The starting design is a 67-residue minibinder whose two helices lie against a mostly helical patch of a bacterial 3-dehydroquinate dehydratase. All structures and binding effects here are computed, with a model scoring each interface, and none is measured.

Target: MRHVLVLNGPNLNLLGVREPEVYGSATLADIGALCRAEGLLLGLVVDFRQTNAEHEMLAWIHAARGVYNAIAINAAAWTHTSIALHDALKTFDGPVVEVHLSEPMEREAFRHTSYIEPLAAARFAGMGPEGYVRALAWIAQSERPGP

Starting design: REEKIEEIREEFRELSEVYRELYIKFFLRAYKNGDPALAEYFYKRFERGMERLNRKYGELLREVERQ

Computed backbone of the complex, before any changes:
């Protein structure tokens, strides 16, 4: 059974309340449940987390080494600001998939740079909750079956 | 053989129930929030998921029957 850590950065805990015209009405709890359900179909055990504390995110990534097979991450604002997060993710011993609910390139200029993209094995943006499903599907297909 | 068939059926039933409960809840919430695009998305995910479950467990049962 493959384990996937799905990480969510700052302010995503307010999803479904803030800017529904941008992000829709889905809550983060909805997306977490979606990921777990689709993970069952894909043979993945999904651990779904969110934090507004950067040090906690870094600690989770450090602890993921040797425990999780892959990380899917929606780093939110930290996508555009955090070299520390970039460096932490580079230490991870499996693929990292970048996820965004909206498309950052279609928004404010300060969202156009991603510190995650250079280390990411794949990127899914601008498709709402489907981006998470696509990330899980990519992870499921990227690993060869064992003996 | 009969014990293995029953294990496969029980697993299918359990996963189908979990899958259905989650997607009914998602659909109803999206509908209540006035978000028909999201409601349609959850419905389509549900349909695809049930189709995959039916295919997977149908194949498992056929394999056991061929032995």

The binder's first helix lays L15, Y19, L22, Y23 and F26 along target A33, L34, A37, L40 and L41. Both tyrosines hydrogen-bond to target E38, and binder R29 pairs with target D30. On the binder's second helix, Y41 hydrogen-bonds to target E130, R45 bridges target E38 and E130, and R52 reaches the backbone of target L41. Substitutions always refer to the binder, and each mutant is built on and compared with the working design, the best so far.

The first mutant combines L22->R, R29->K and R45->H and comes out behind in the prediction. The model cannot place it reliably. It puts a charge where leucine lay against target A37, and changes the arginines that paired with target D30, E38 and E130. The three effects cannot be separated, and the starting design stays.

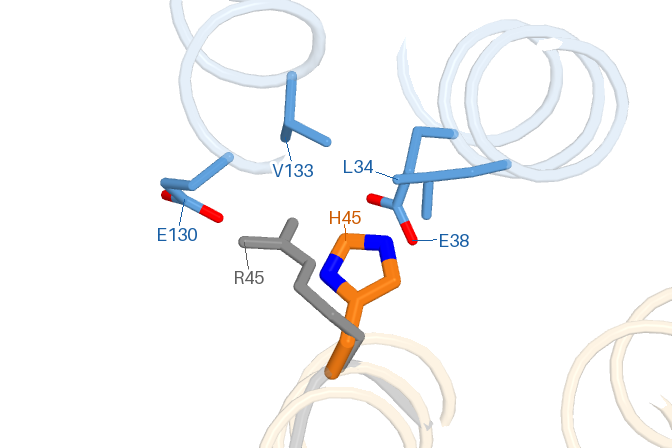
R45->H laid onto the earlier pose near target L34, E38, E130 and V133, with the old side chain gray, the new one orange and target residues blue. These views use one predicted model apiece and draw its polar contacts as dashes; the discussion ignores those that don't recur across predictions.

Y41->F is superior by the score. Removing the hydroxyl gives up the hydrogen bond to target E130, but the ring still rests on that residue and now also meets target V133. The binder shifts: its K25 pairs with target D30 and its F26 reaches target P129, while its Y19 loses the bond to target E38. A plain nonpolar ring seems to settle better here, though the gain may owe as much to the new pose. This becomes the working design.

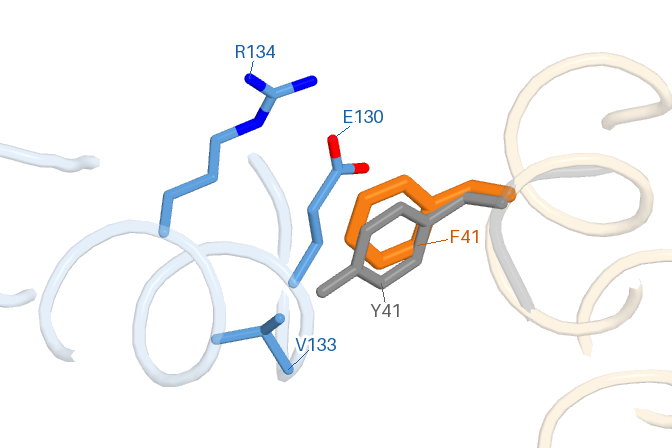
Y41->F beside target E130, V133 and R134, with the old binder laid onto the new pose.

Y23->M is expected to hurt. The tyrosine covered target L34 and A37 and hydrogen-bonded to target E38, whereas methionine only grazes the first two and has no hydroxyl for the third. The pose moves, undoing the binder's K25 salt bridge and the contact of its F26 with target P129. Tyrosine is retained.

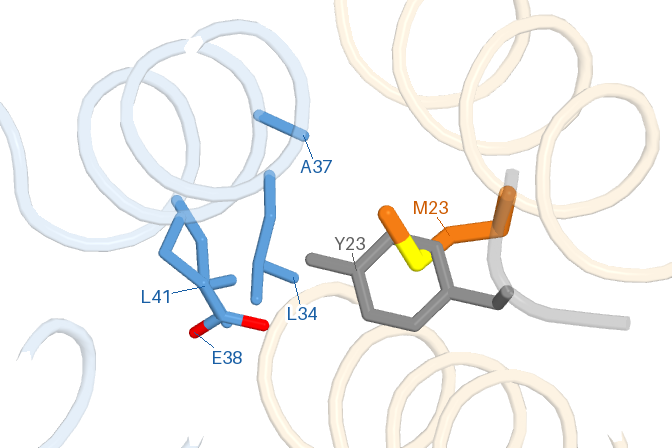
Y23->M with target L34, A37, E38 and L41.

R45->H on its own is far less likely to bind, by the model. The arginine forms a salt bridge with target E38, and with histidine no dependable pose emerges. Histidine is shorter and mostly neutral, so it probably supplies neither the reach nor the charge this acidic spot calls for. The same substitution may have contributed to the first mutant's setback.

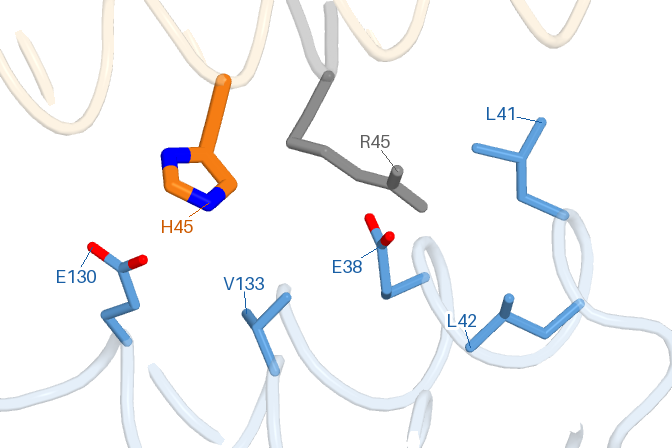
R45->H among target E38, L41, L42, E130 and V133.

R52->F is predicted to strengthen binding. Arginine hydrogen-bonded to the backbone of target L40 and L41 and leaned on the latter. Phenylalanine drops those bonds and lies against both leucines, while binder Y19 picks up a bond to the backbone of target A37. Covering two greasy side chains is apparently worth more than the polar contacts given up. F52 is carried forward.

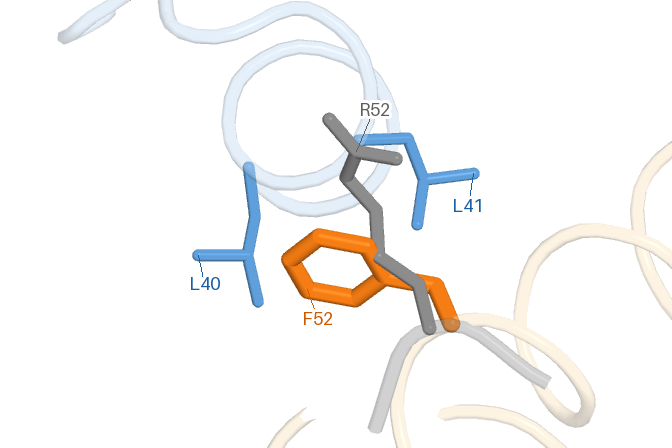
R52->F next to target L40 and L41.

With E3->R, Y19->F and N33->D together, the mutant comes out ahead in the prediction. Position 3 has no stable contact with the target in either form. Binder F19 keeps the ring on target A37, L40 and L41, a nonpolar setting that plausibly suits it, and loses the backbone hydrogen bond. Binder N33 had touched target Y23 and bonded to its backbone, whereas D33 only brushes target G24 and S25. Nearby, binder R29 gains a hydrogen bond to target S25. No single substitution can be credited, and all three enter the working design.

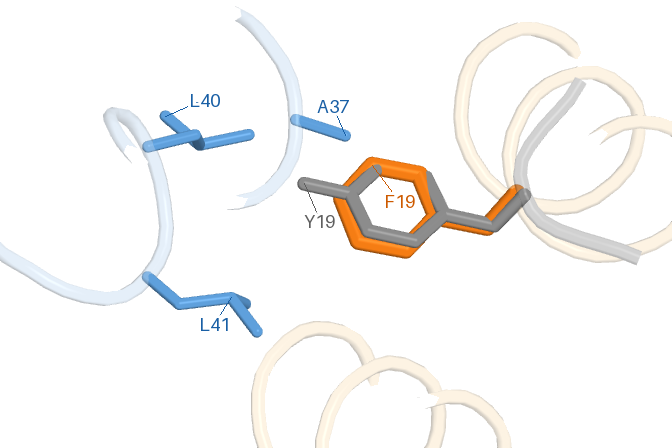
Y19->F with target A37, L40 and L41.

The combination F26->L, R29->K and E63->A is inferior by the score. Binder F26 spanned target D30, I31, L34 and P129; leucine touches target A33 but reaches neither I31 nor P129. Lysine keeps the salt bridge with target D30 while losing the arginine's contacts with target S25 and A26. Position 63 stays clear of the interface. The binder also shifts and loses its K25 salt bridge, and the set is not kept.

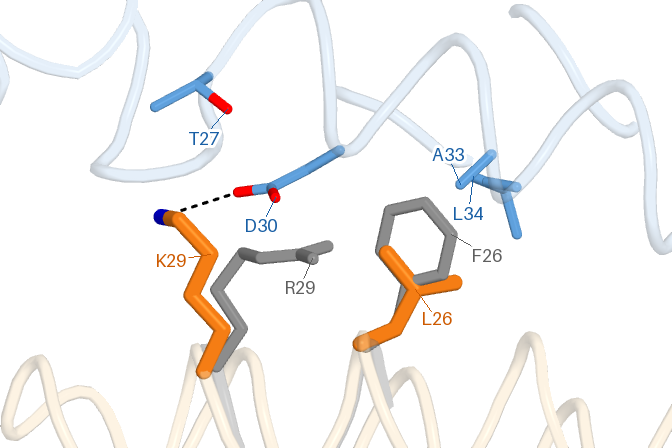
F26->L and R29->K near target T27, D30, A33 and L34, with the old binder laid onto the new pose.

R29->K alone leaves the prediction about level. Like arginine, lysine pairs with target D30 and lies along target S25 and A26, with a hydrogen bond now to the serine's backbone. Either long, positive side chain seems to serve, and the working design keeps arginine.

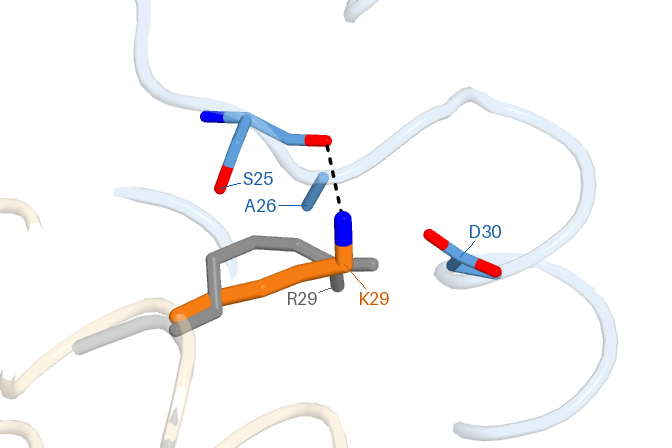
R29->K beside target S25, A26 and D30.

F26->L alone is predicted to weaken binding sharply. Again leucine gives up target I31 and P129 for A33, and the binder slides, breaking its K25 salt bridge and lifting its F19 off target L40. The larger ring probably fixes the pose by reaching between two target helices. This makes F26->L the likely liability in the earlier triple mutant, although the contacts do not explain why it costs more by itself.

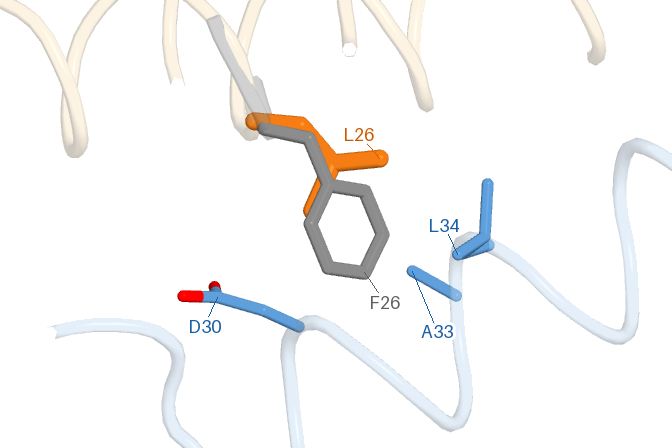
F26->L with target D30, A33 and L34, the old binder laid onto the new pose.

A mutant carrying F19->Y, F26->Y and D33->E falls far behind in the prediction. Its position on the target is too uncertain to read new contacts. Tyrosine at 19 was present in earlier working designs, and binder D33 hardly meets the target, so suspicion falls on the added hydroxyl at 26, where the ring sits against target I31, L34 and P129. That remains an inference, since the three came together.

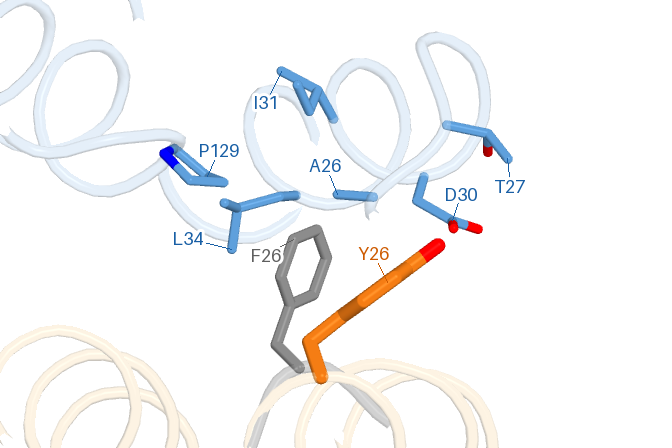
F26->Y laid onto the earlier pose among target A26, T27, D30, I31, L34 and P129.

P36->M makes no real difference to the score. This position, at the start of the binder's second helix, has no lasting contact with the target as either proline or methionine. The extra nonpolar side chain has nothing there to cover, and proline stays.

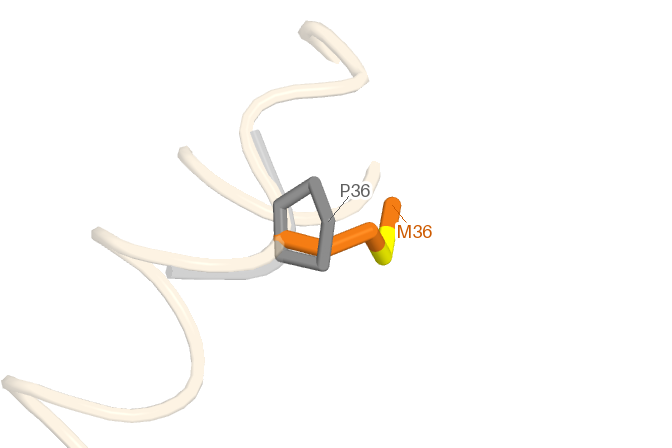
P36->M, with no target residue close enough to be drawn.

Together, L22->I, L38->W and F41->Q are expected to hurt badly. No reliable complex is predicted. Binder L22 lay on target A33 and L34, binder L38 skimmed target M127, P129 and E130, and binder F41 covered target E130 and V133. Branching near the backbone at 22, added bulk at 38 or a polar amide in place of the ring at 41 could each disturb the fit, and this mutant cannot distinguish them.

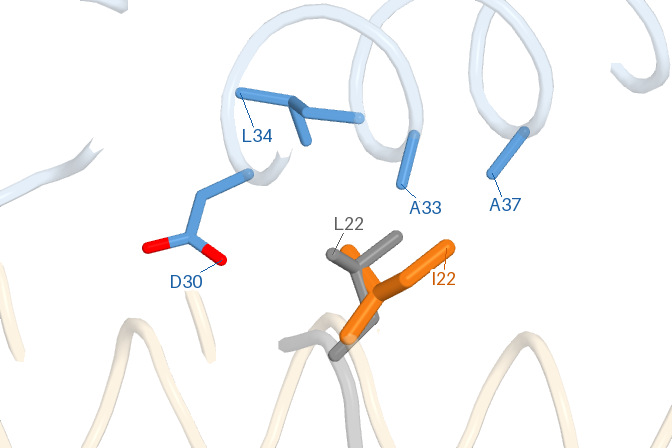
L22->I near target D30, A33, L34 and A37.

The set Y23->Q, F26->V and L38->Y is far inferior by the score. Here too the model settles on no pose. Both rings that flank target L34 are removed at once, while a larger side chain goes in near target P129 and E130. The result agrees with the earlier single substitutions at 23 and 26, but says little about tyrosine at 38.

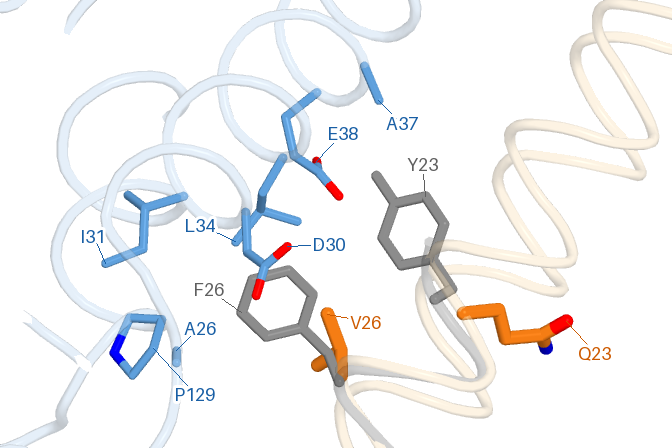
F26->V and Y23->Q laid onto the earlier pose, with target A26, D30, I31, L34, A37, E38 and P129.

Y23->M, now made in the current working design, is much less likely to bind, by the model. The tyrosine here rests on target L34, A37 and E38 and hydrogen-bonds to that glutamate. Methionine previously allowed a shifted pose, but now yields none that can be trusted. Both results suggest that a flexible nonpolar chain cannot replace this ring and its hydroxyl, though they do not say which matters more.

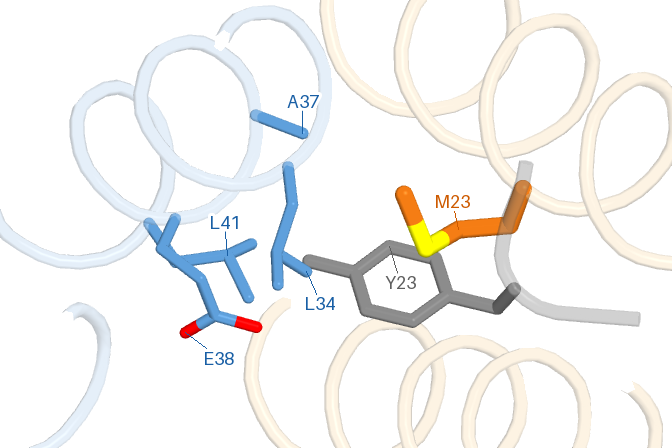
Y23->M in the current working design, with target L34, A37, E38 and L41.

F42->Y comes out behind in the prediction. Phenylalanine sat against target L34 and P129. Tyrosine gains a hydrogen bond to the backbone of target E130 but loses both of those contacts, and binder F26 comes away from target I31. Accommodating the hydroxyl seems to displace the ring, and the new bond does not repay the lost packing.

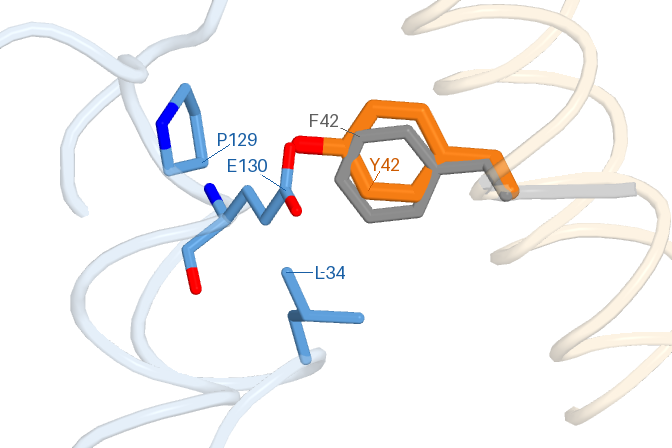
F42->Y beside target L34, P129 and E130.

For F42->N, the model predicts much weaker binding. It finds no convincing placement for the binder. Asparagine is small and polar, and presumably cannot cover target L34 and P129 as the ring did. Along with the tyrosine result, this points to a site that prefers a large, wholly nonpolar side chain.

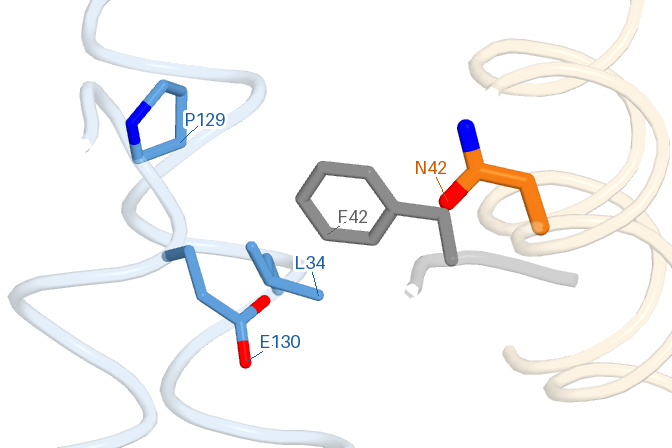
F42->N with target L34, P129 and E130.

D33->S scores about the same as the working design. Aspartate only brushed target G24 and S25, and serine makes no persistent contact. The negative charge at this edge appears dispensable, which argues against it as the source of the gain when N33->D arrived. Aspartate remains.

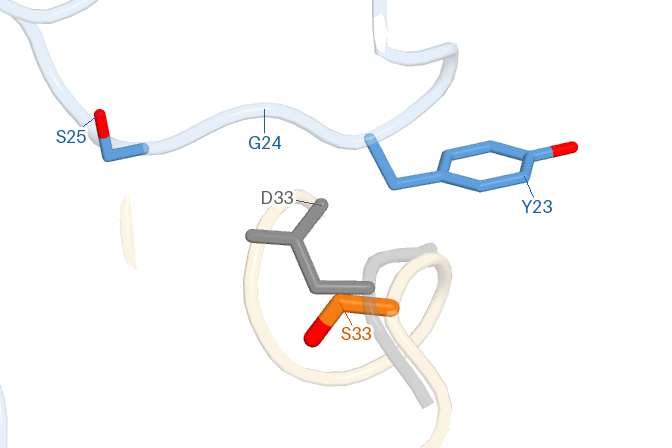
D33->S near target Y23, G24 and S25.

R45->A, R48->E and F52->K in combination are predicted to weaken binding greatly. The docking becomes uncertain. The mutant removes the salt bridge to target E38, reverses a charge that lay just within reach of target L41, and replaces the ring on target L40 and L41 with a charged chain. The changes at 45 and 52 both run against earlier single results, but their shares cannot be assigned.

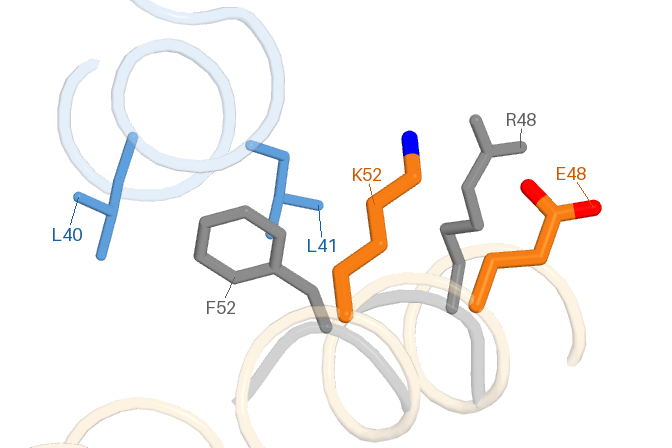
F52->K and R48->E laid onto the earlier pose beside target L40 and L41.

The best design overall carries Y41->F, R52->F, E3->R, Y19->F and N33->D. It is far superior to the start by the score, and its interface is predicted with confidence.

Final design: RERKIEEIREEFRELSEVFRELYIKFFLRAYKDGDPALAEFFYKRFERGMEFLNRKYGELLREVERQ

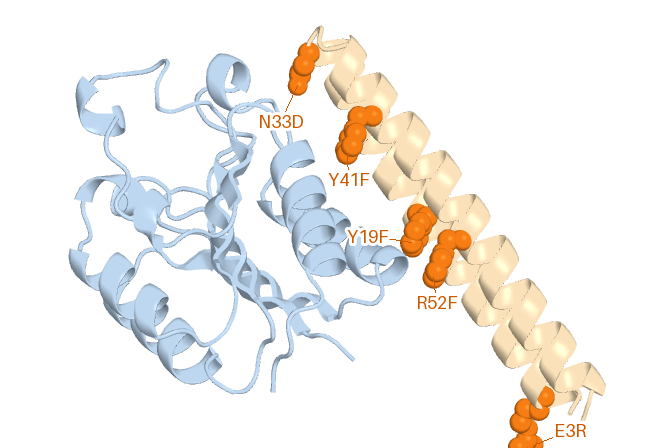
The whole final complex, with the target pale blue, the binder pale orange and the side chains that differ from the start as orange spheres.

For this target, the predictions favor a broad aromatic face with positive charges along its edge. Binder F26 and F42 cover target L34 and P129, F41 lies on target E130 and V133, and F19 and F52 share target L40 and L41, with binder L22 filling in over target A33 and L34. Phenylalanine is supported by single substitutions at 26, 41, 42 and 52, and only as part of a group at 19. Position 23 favors tyrosine, which both packs and hydrogen-bonds to target E38. Position 45 favors arginine for that same glutamate, while target D30 is met by binder K25 and by either arginine or lysine at 29. Binder positions 33 and 36 tolerate the changes tried. The predictions argue against shrinking the rings at 23, 26 or 42, losing the long positive side chain at 45, and trading nonpolar packing for a hydrogen bond at 41, 42 or 52.